The starting design is an 81-residue minibinder that sets several strands, a helix and nearby loops against mitochondrial monothiol glutaredoxin-5. All the structures and outcomes here are computed predictions, and none has been tested at the bench.

The target: MVFAKLGLRTLRSLPQSQVARSTTILAQRRFLSAEARKLIDGAVKSNPLVVFMKGTPDAPQCGFSRAVCQILDVQGVPRENLKTYNCLEDQELREGIKEYSEWPTIPQVYIKGEFVGGCDILLSMHQSGELEDLLIKEGLAPPLPEGPEGSA

The starting binder: QIPEEDIEWVLEDADGDVYGVSPEGIPSPVRPEIKDHFVEVTDPEEAAEVVREMERQLSPSDRFLLRNFLAFPGARIYVRR

Predicted complex (target, then binder):
Amino acid sequence: MVFAKLGLRTLRSLPQSQVARSTTILAQRRFLSAEARKLIDGAVKSNPLVVFMKGTPDAPQCGFSRAVCQILDVQGVPRENLKTYNCLEDQELREGIKEYSEWPTIPQVYIKGEFVGGCDILLSMHQSGELEDLLIKEGLAPPLPEGPEGSA
Amino acid sequence: QIPEEDIEWVLEDADGDVYGVSPEGIPSPVRPEIKDHFVEVTDPEEAAEVVREMERQLSPSDRFLLRNFLAFPGARIYVRR
């Protein structure tokens, strides 16, 4: 219930029959409201590492969501630095996060408020060492004894 | 947008997210409308053959993604028709 946790359920539970009848008919285009964008923006910026996924880390519901969690585990990210949102519980979040990021699928990874990518991009960054560099730079994983290639 | 001519296979998860697969590549997110150019593989034996072909062309890391994708129920595979 991620949008509910972010207050988007409050948007859904606003007396839609009262406010939405006049305004929502005109605004029933499928795009992210300013209020929903602000809530999502707040969530990704107030948590150092945020993953929008299908399921949870303990019970992933798609293989790409599981793969993101596995990659972050291999990188040594402590669970206290990881915040996840289960998009299967909240269709408005599922659609909203795709519009927010302009990325058409879930999972989606955000680090310090910046969209990093989905599963394919995260794996590519993992293999190149860019993910390790970024996580160390942002204080989300410890430096490795050998370090990444020569630049850090 | 990924050019349609570069995609040889399409994967769809149970939630309806759609990914294109090319010989160069990692399952990449695509618009669901790409499926209009593909046919779902419903026969398990045919699906197994398609998976083997994908694995032959994909790098080990892309196979990791493919294997993770296919481990969950509701995964669908499409081939170009």
């Amino acid at each position: 219930m991620v949008f509910a946790k972010l207050g988007l359920r409050t948007l859904r539970s606003l007396p839609q029959s009262q406010v939405a009848r006049s305004t929502t008919i005109l605004a029933q285009r499928r795009f992210l409201s300013a209020e929903a964008r602000k809530l999502i923006d707040g969530a990704v910026k107030s948590n150092p590492l945020v993953v929008f996924m299908k399921g949870t880390p303990d019970a992933p519901q798609c293989g790409f969501s599981r793969a993101v969690c596995q990659i972050l585990d291999v990188q040594g990210v402590p669970r206290e630095n990881l915040k996840t949102y289960n998009c299967l519980e909240d269709q408005e979040l599922r659609e909203g996060i795709k519009e927010y990021s302009e990325w058409p699928t879930i999972p989606q990874v955000y680090i310090k408020g910046e969209f990093v990518g989905g599963c394919d991009i995260l794996l590519s960054m993992h293999q190149s060492g860019e993910l390790e560099d970024l996580l160390i730079k942002e204080g989300l994983a410890p430096p490795l004894p050998e370090g990444p290639e020569g630049s850090a | 947008q990924i050019p349609e001519e570069d995609i040889e296979w399409v994967l769809e998860d149970a939630d309806g997210d759609v990914y294109g697969v090319s010989p160069e590549g990692i399952p990449s997110p695509v618009r669901p409308e790409i499926k209009d150019h593909f046919v779902e593989v419903t026969d398990p034996e045919e699906a197994a053959e398609v998976v083997r072909e994908m694995e032959r062309q994909l790098s080990p890391s892309d196979r990791f993604l493919l294997r993770n994708f296919l481990a969950f129920p509701g995964a669908r595979i499409y081939v170009r028709r």

On one side of the interface, the binder's D13, D15 and D17 face a basic patch formed by the target's K54, R94 and K98. Next to them, binder Y19 reaches the backbone of target I106, and binder P29 rests on the target's W103, P104 and T105. The binder's third helix lays S61, F64, L65, N68 and F69 across the target's helices, and F72, just beyond it, covers the stretch around target C62. Both chains have an F64, so I always say whose is meant.

Swapping in D15L is predicted to leave binding about where it was. In its binder loop, the aspartate forms salt bridges with target K54 and R94. Leucine gives those up but still lies against target K54 and L88, and its backbone keeps a hydrogen bond to R94. The charge here seems dispensable, and the starting sequence remains the working design.

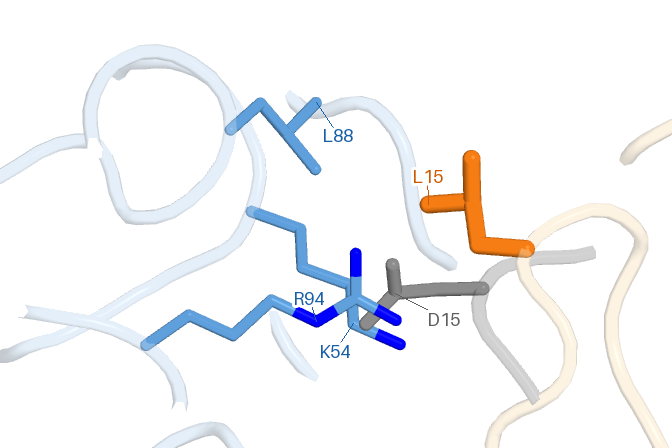
D15L, with the old side chain in gray, the new one in orange, and target K54, L88 and R94 in blue. The close-ups each come from a single predicted structure, whose polar contacts are dashed; only those that persist from model to model count as bonds in the text.

With L65W in place, the binder is predicted to fall far short of the working design. Leucine reaches from the third helix to target D120 and L123. Tryptophan keeps L123 but trades D120 for target F64 and A67, while binder S61, F64 and N68 all lose packing. The large ring probably keeps the helix from seating properly.

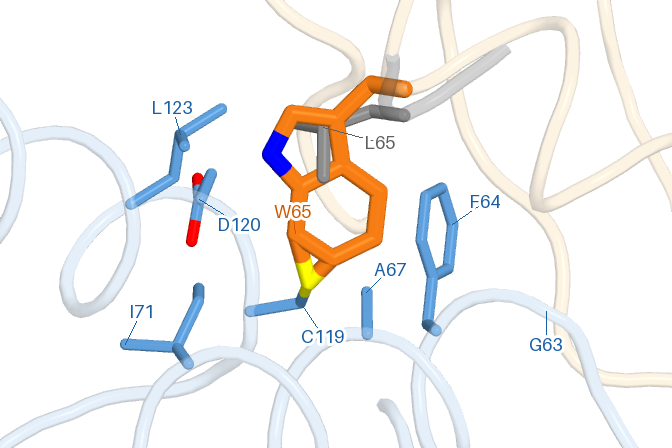
L65W among target F64, A67, D120 and L123.

The F69S mutant, set against the working design, is a weaker binder in the prediction. Either side chain touches target F64 from the third helix, but a small, polar serine presumably covers that ring much less well than another phenylalanine does.

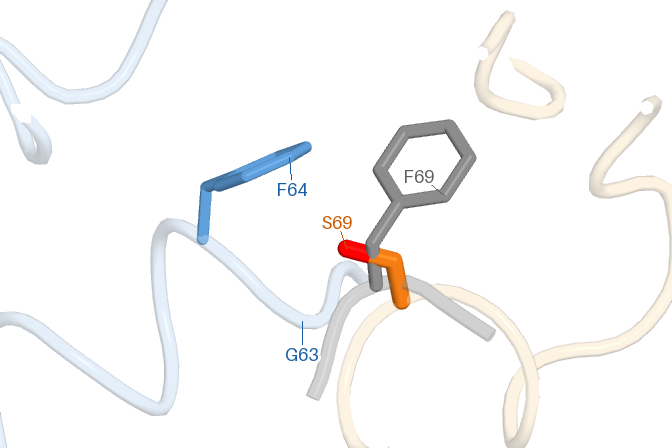
F69S beside target G63 and F64.

D15A is expected to associate with the target about as readily as the working design. Alanine loses the salt bridges and the contact with target L88, keeping only the packing against target K54 and the backbone hydrogen bond to target R94. Evidently little depends on the side chain at this loop position.

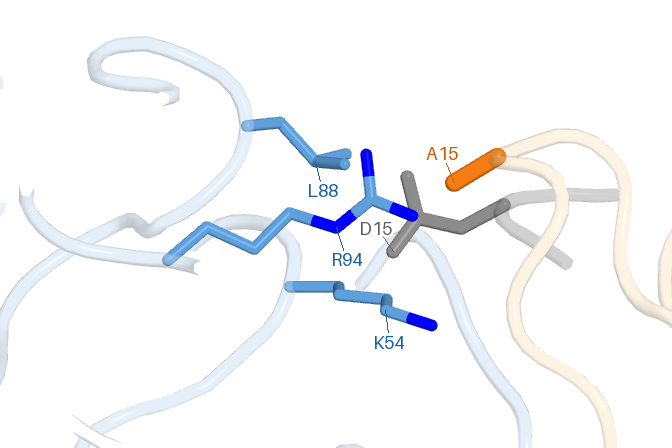
D15A with target K54, L88 and R94.

Introducing D15W also leaves predicted binding essentially unchanged. Tryptophan lies against target K54, Q61 and L88, with neither the salt bridges nor the backbone hydrogen bond. Since small, aliphatic and aromatic replacements all fare alike, I read this as a roomy, forgiving site. The aspartate stays.

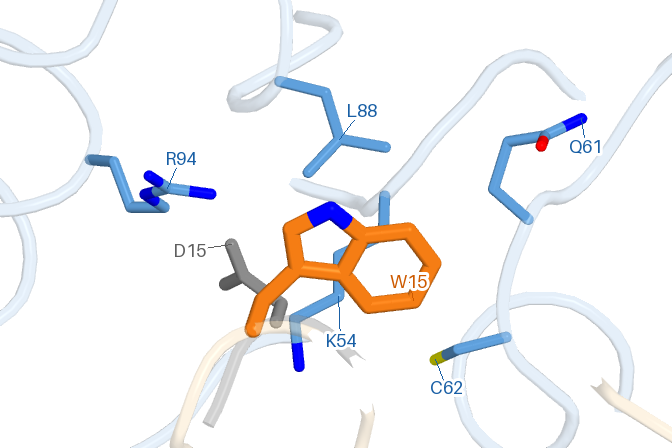
D15W near target K54, Q61, L88 and R94.

Carrying D17N, the binder does far worse than the working design in the prediction. From the second strand, D17 pairs with target K54, R94 and K98, touches T105 and takes a hydrogen bond from the backbone of I106. The mutant cannot be placed reliably on the target, so there are no new contacts to inspect. Asparagine is nearly the same size but neutral, which suggests that the basic patch needs a negative charge at this spot.

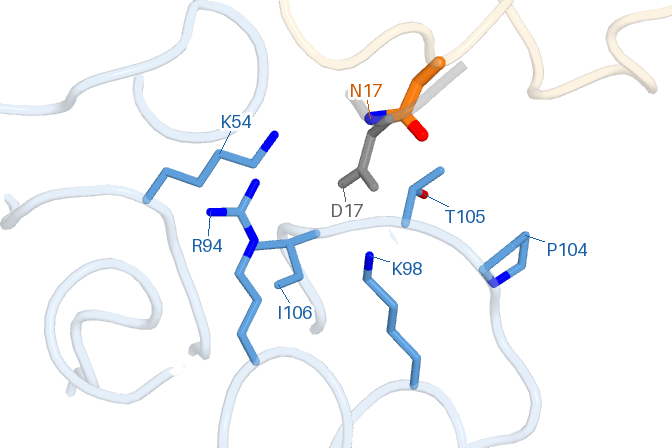
D17N with target K54, R94, K98, T105 and I106.

The S61E mutant is computed to be roughly equivalent to the working design and is not kept. Serine, in the third helix, touches target L123 and hydrogen-bonds to Q127. Glutamate lies against both without the hydrogen bond, perhaps an even trade.

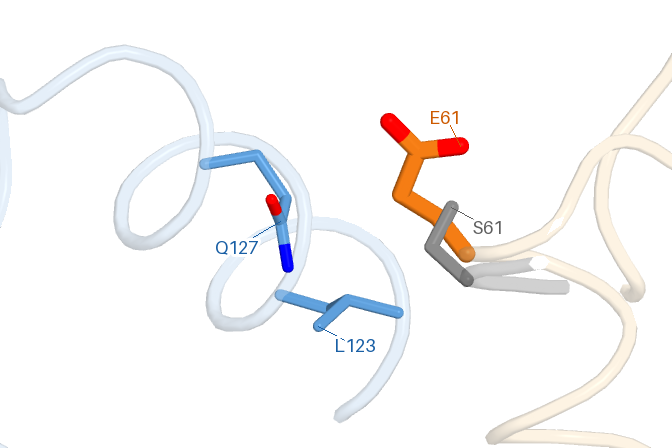
S61E alongside target L123 and Q127.

N68Q is predicted to bind more readily than the working design. At this third-helix position, asparagine contacts target G63 and A67 and hydrogen-bonds to R66. Glutamine lets go of A67, keeps the others and adds a hydrogen bond to target Q70. Its extra methylene plausibly gives the amide a better reach, although contacts also shift around the binder's acidic residues and third strand. N68Q joins the working design.

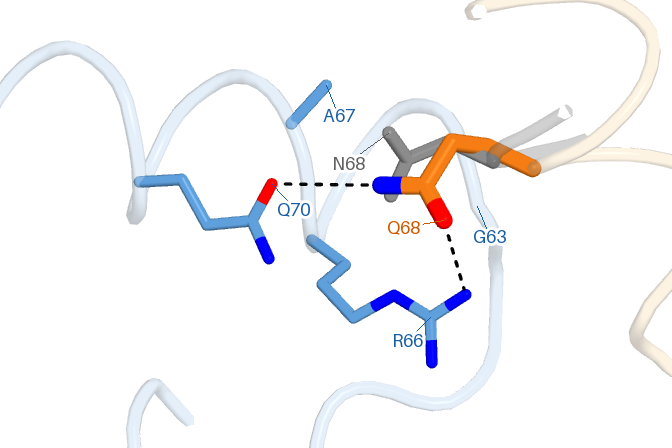
N68Q facing target G63, R66, A67 and Q70.

Adding S61A to that design weakens predicted binding. The serine now only grazes target L123 and Q127, and alanine grazes Q127 alone. Such faint contacts explain little, though the earlier tolerance of glutamate would fit a preference for a polar side chain.

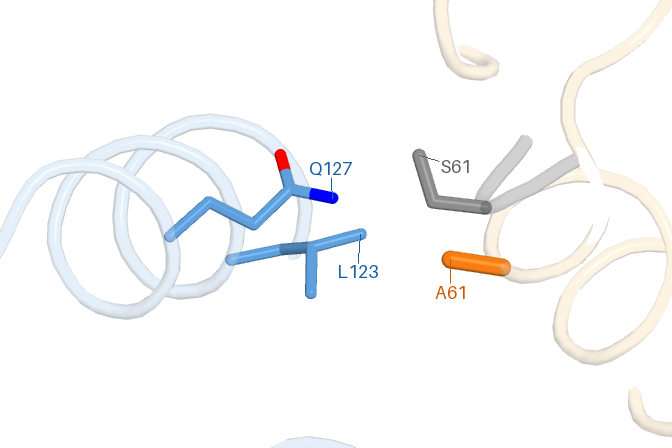
S61A near target L123 and Q127.

With Y19F in place, the modelled binder underperforms the working design. The ring, on the second strand, still sits against target F64 and T105, but the hydrogen bond to the backbone of target I106 is gone. Binder D17 picks up a bond to that same backbone without rescuing the result. The hydroxyl appears useful, whether through that bond or through its wider polar surroundings.

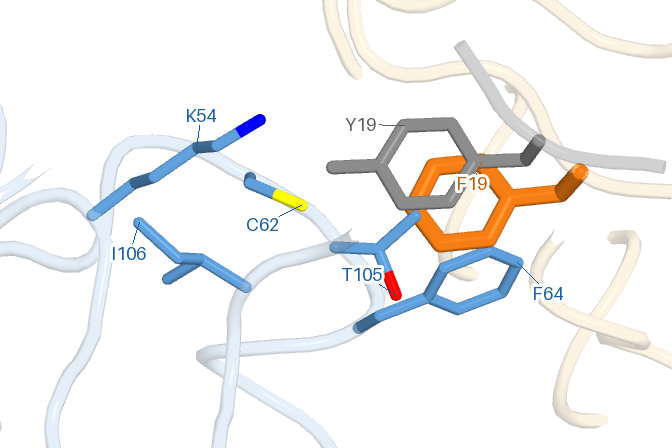
Y19F among target K54, C62, F64, T105 and I106.

The binder's F64W mutant comes out about level with the working design in predicted binding. Phenylalanine at this helix position merely brushes target Q70, whereas tryptophan settles against target A67 and L123. The added contact brings no clear benefit, and phenylalanine stays.

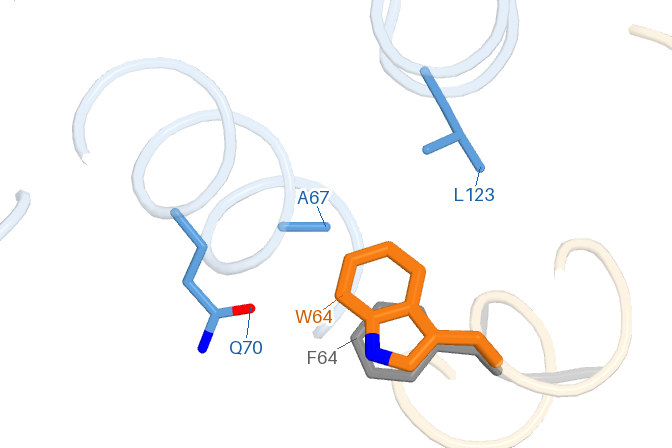
Binder F64W with target A67, Q70 and L123.

Q68D is expected to associate less readily than the working design. Aspartate makes a salt bridge with target R66, but gives up glutamine's packing on target G63 and its hydrogen bonds to R66 and Q70. Both shorter side chains tried here trail glutamine, so reach probably counts for more than a complementary charge.

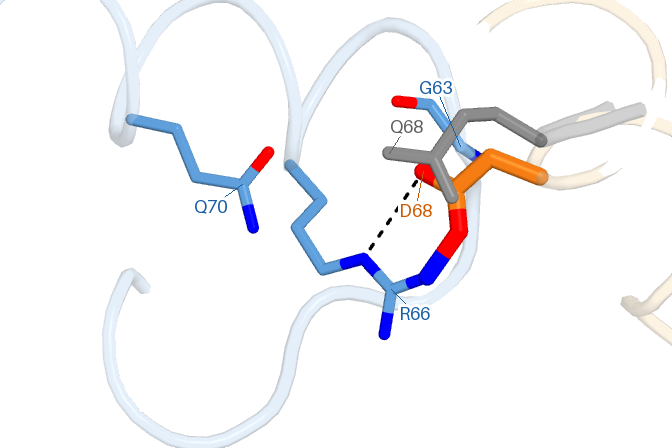
Q68D facing target G63, R66 and Q70.

Swapping in F72R makes for a far weaker binder in the prediction. From its loop, phenylalanine spreads over target P60, Q61, C62, G63 and R66. Arginine keeps the C62 contact and hydrogen-bonds to the Q61 backbone, but loses the remaining packing and brings a positive charge close to target K54. Lost coverage and repulsion probably both contribute, and this mutant cannot separate them.

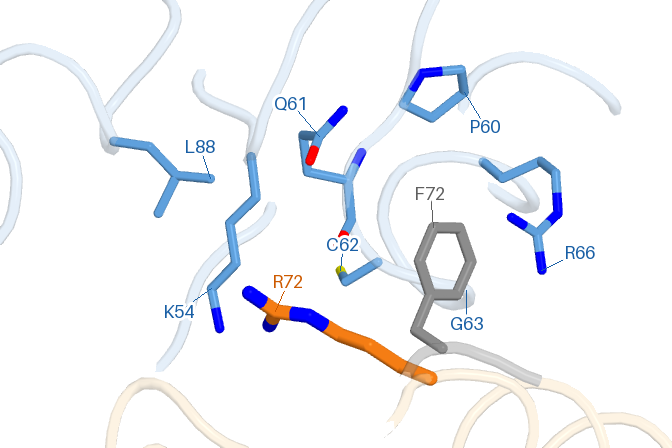
F72R with target K54, P60, Q61, C62, G63 and R66.

With L65I, the binder falls behind the working design in predicted binding. Leucine here fits against target C119 and L123, whereas isoleucine touches target F64 instead. The two are the same size, so branching close to the helix backbone is the likely difficulty. Together with the tryptophan result, this points to a site that is particular about shape.

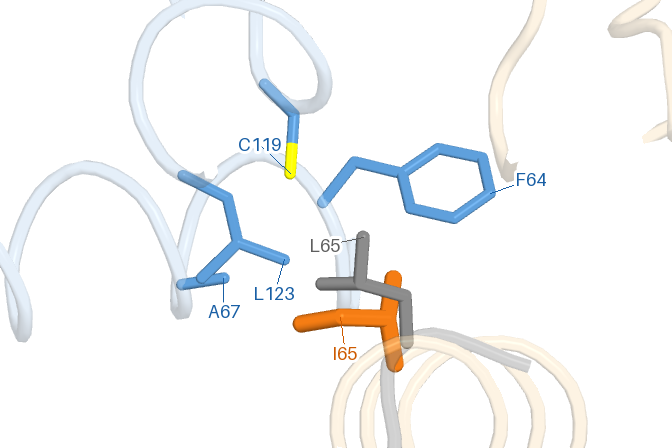
L65I among target F64, A67, C119 and L123.

The P27W mutant is modelled as a weaker binder than the working design. Proline, on the third strand, lies against target F64, C119 and D120, while tryptophan, for all its surface, only skims D120. The ring may be awkward to accommodate, but the contacts alone do not establish the cause.

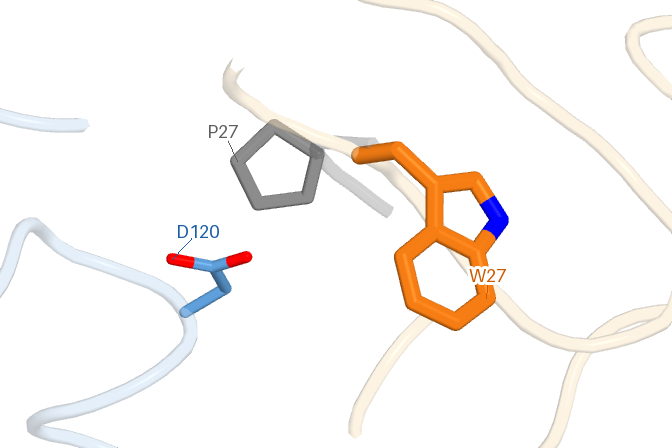
P27W near target D120, with the old binder laid onto the new pose.

P27I is predicted to associate more readily than the working design. Isoleucine also gives up proline's packing and only skims target D120, so its own contacts do not explain the gain. Elsewhere, binder D17 and P29 gain packing on target T105, and D17 regains its hydrogen bond to the target's I106 backbone, while some links to target K54 and R94 are lost. A beta-branched residue suits a strand and may help this one settle in a way that proline and tryptophan do not. P27I is carried forward with N68Q.

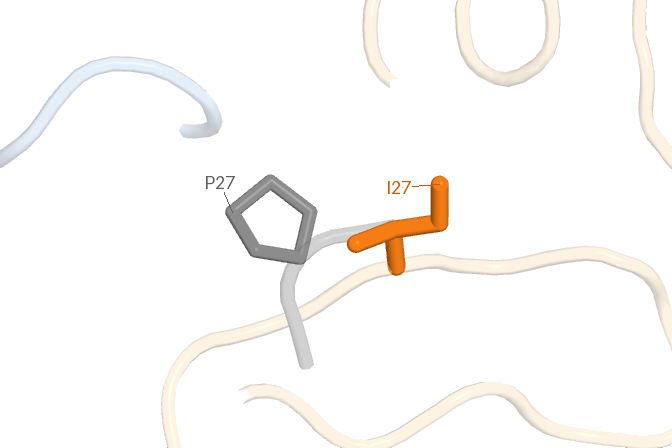
P27I, with the old binder laid onto the new pose and no target residue close enough to be drawn.

Making Y19F on this new background again lowers predicted binding. This time tyrosine shows no hydrogen bond to target I106, and both rings contact target F64 and T105. That particular bond therefore cannot be the whole reason for preferring tyrosine, and the contacts offer no other.

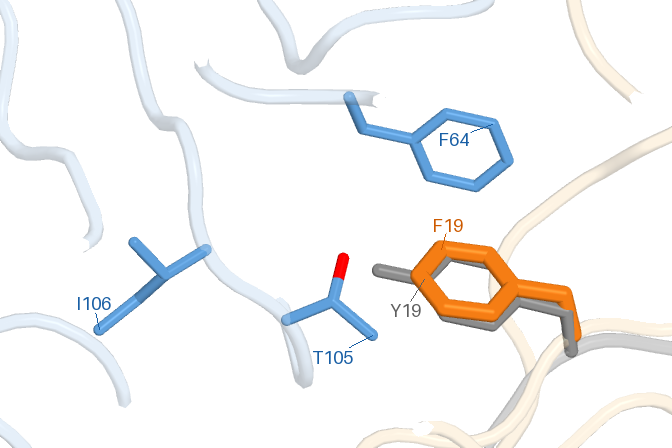
Y19F beside target F64, T105 and I106.

With F64W placed on the same background, the binder is predicted to roughly match the working design. Its phenylalanine now already lies against target A67 and L123, and tryptophan meets the same partners. The larger ring seems to be accommodated without adding anything, so it is not kept.

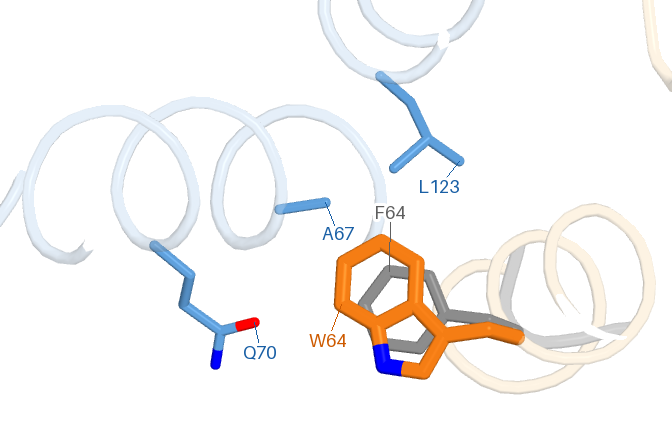
Binder F64W beside target A67, Q70 and L123.

The best design overall is P27I+N68Q, which has a confidently modelled interface and is predicted to bind far better than the start.

Its sequence: QIPEEDIEWVLEDADGDVYGVSPEGIISPVRPEIKDHFVEVTDPEEAAEVVREMERQLSPSDRFLLRQFLAFPGARIYVRR

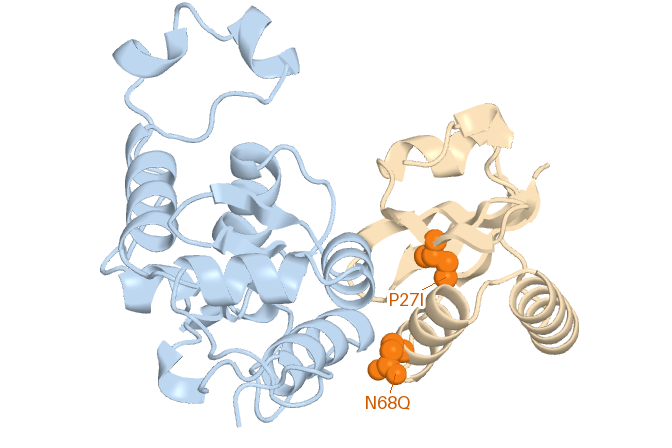
The whole final complex, with the target in pale blue, the binder in pale orange and the side chains of P27I+N68Q as orange spheres.

For this target, the predictions favor a binder that puts a carboxylate at position 17, facing the basic patch around target K54 and K98. Even the corresponding amide is very costly there, whereas nearby position 15 accepts neutral side chains of very different sizes. They also favor well-fitted hydrophobic residues on the binder: phenylalanine at 72 over target P60 to G63, leucine at 65 against target L123, and phenylalanine at 69 on target F64. Binder position 19 does better with tyrosine's hydroxyl than without it, and position 68 with a long, neutral amide reaching target R66. Isoleucine is the preferred residue of those tried at binder position 27, possibly for its effect on the strand. Binder D13 and P29 also sit in the interface, but their importance is untested.

The predictions argue against a positive charge in place of the binder's ring at 72, tryptophan at 27 or 65, beta-branching at 65, and smaller side chains at 61, 68 or 69. Enlarging the binder's ring at 64 is tolerated but unrewarded. A new salt bridge or a bigger side chain is thus no assurance of better predicted binding, which seems to depend on having charge, reach and shape at the particular places where this surface can use them.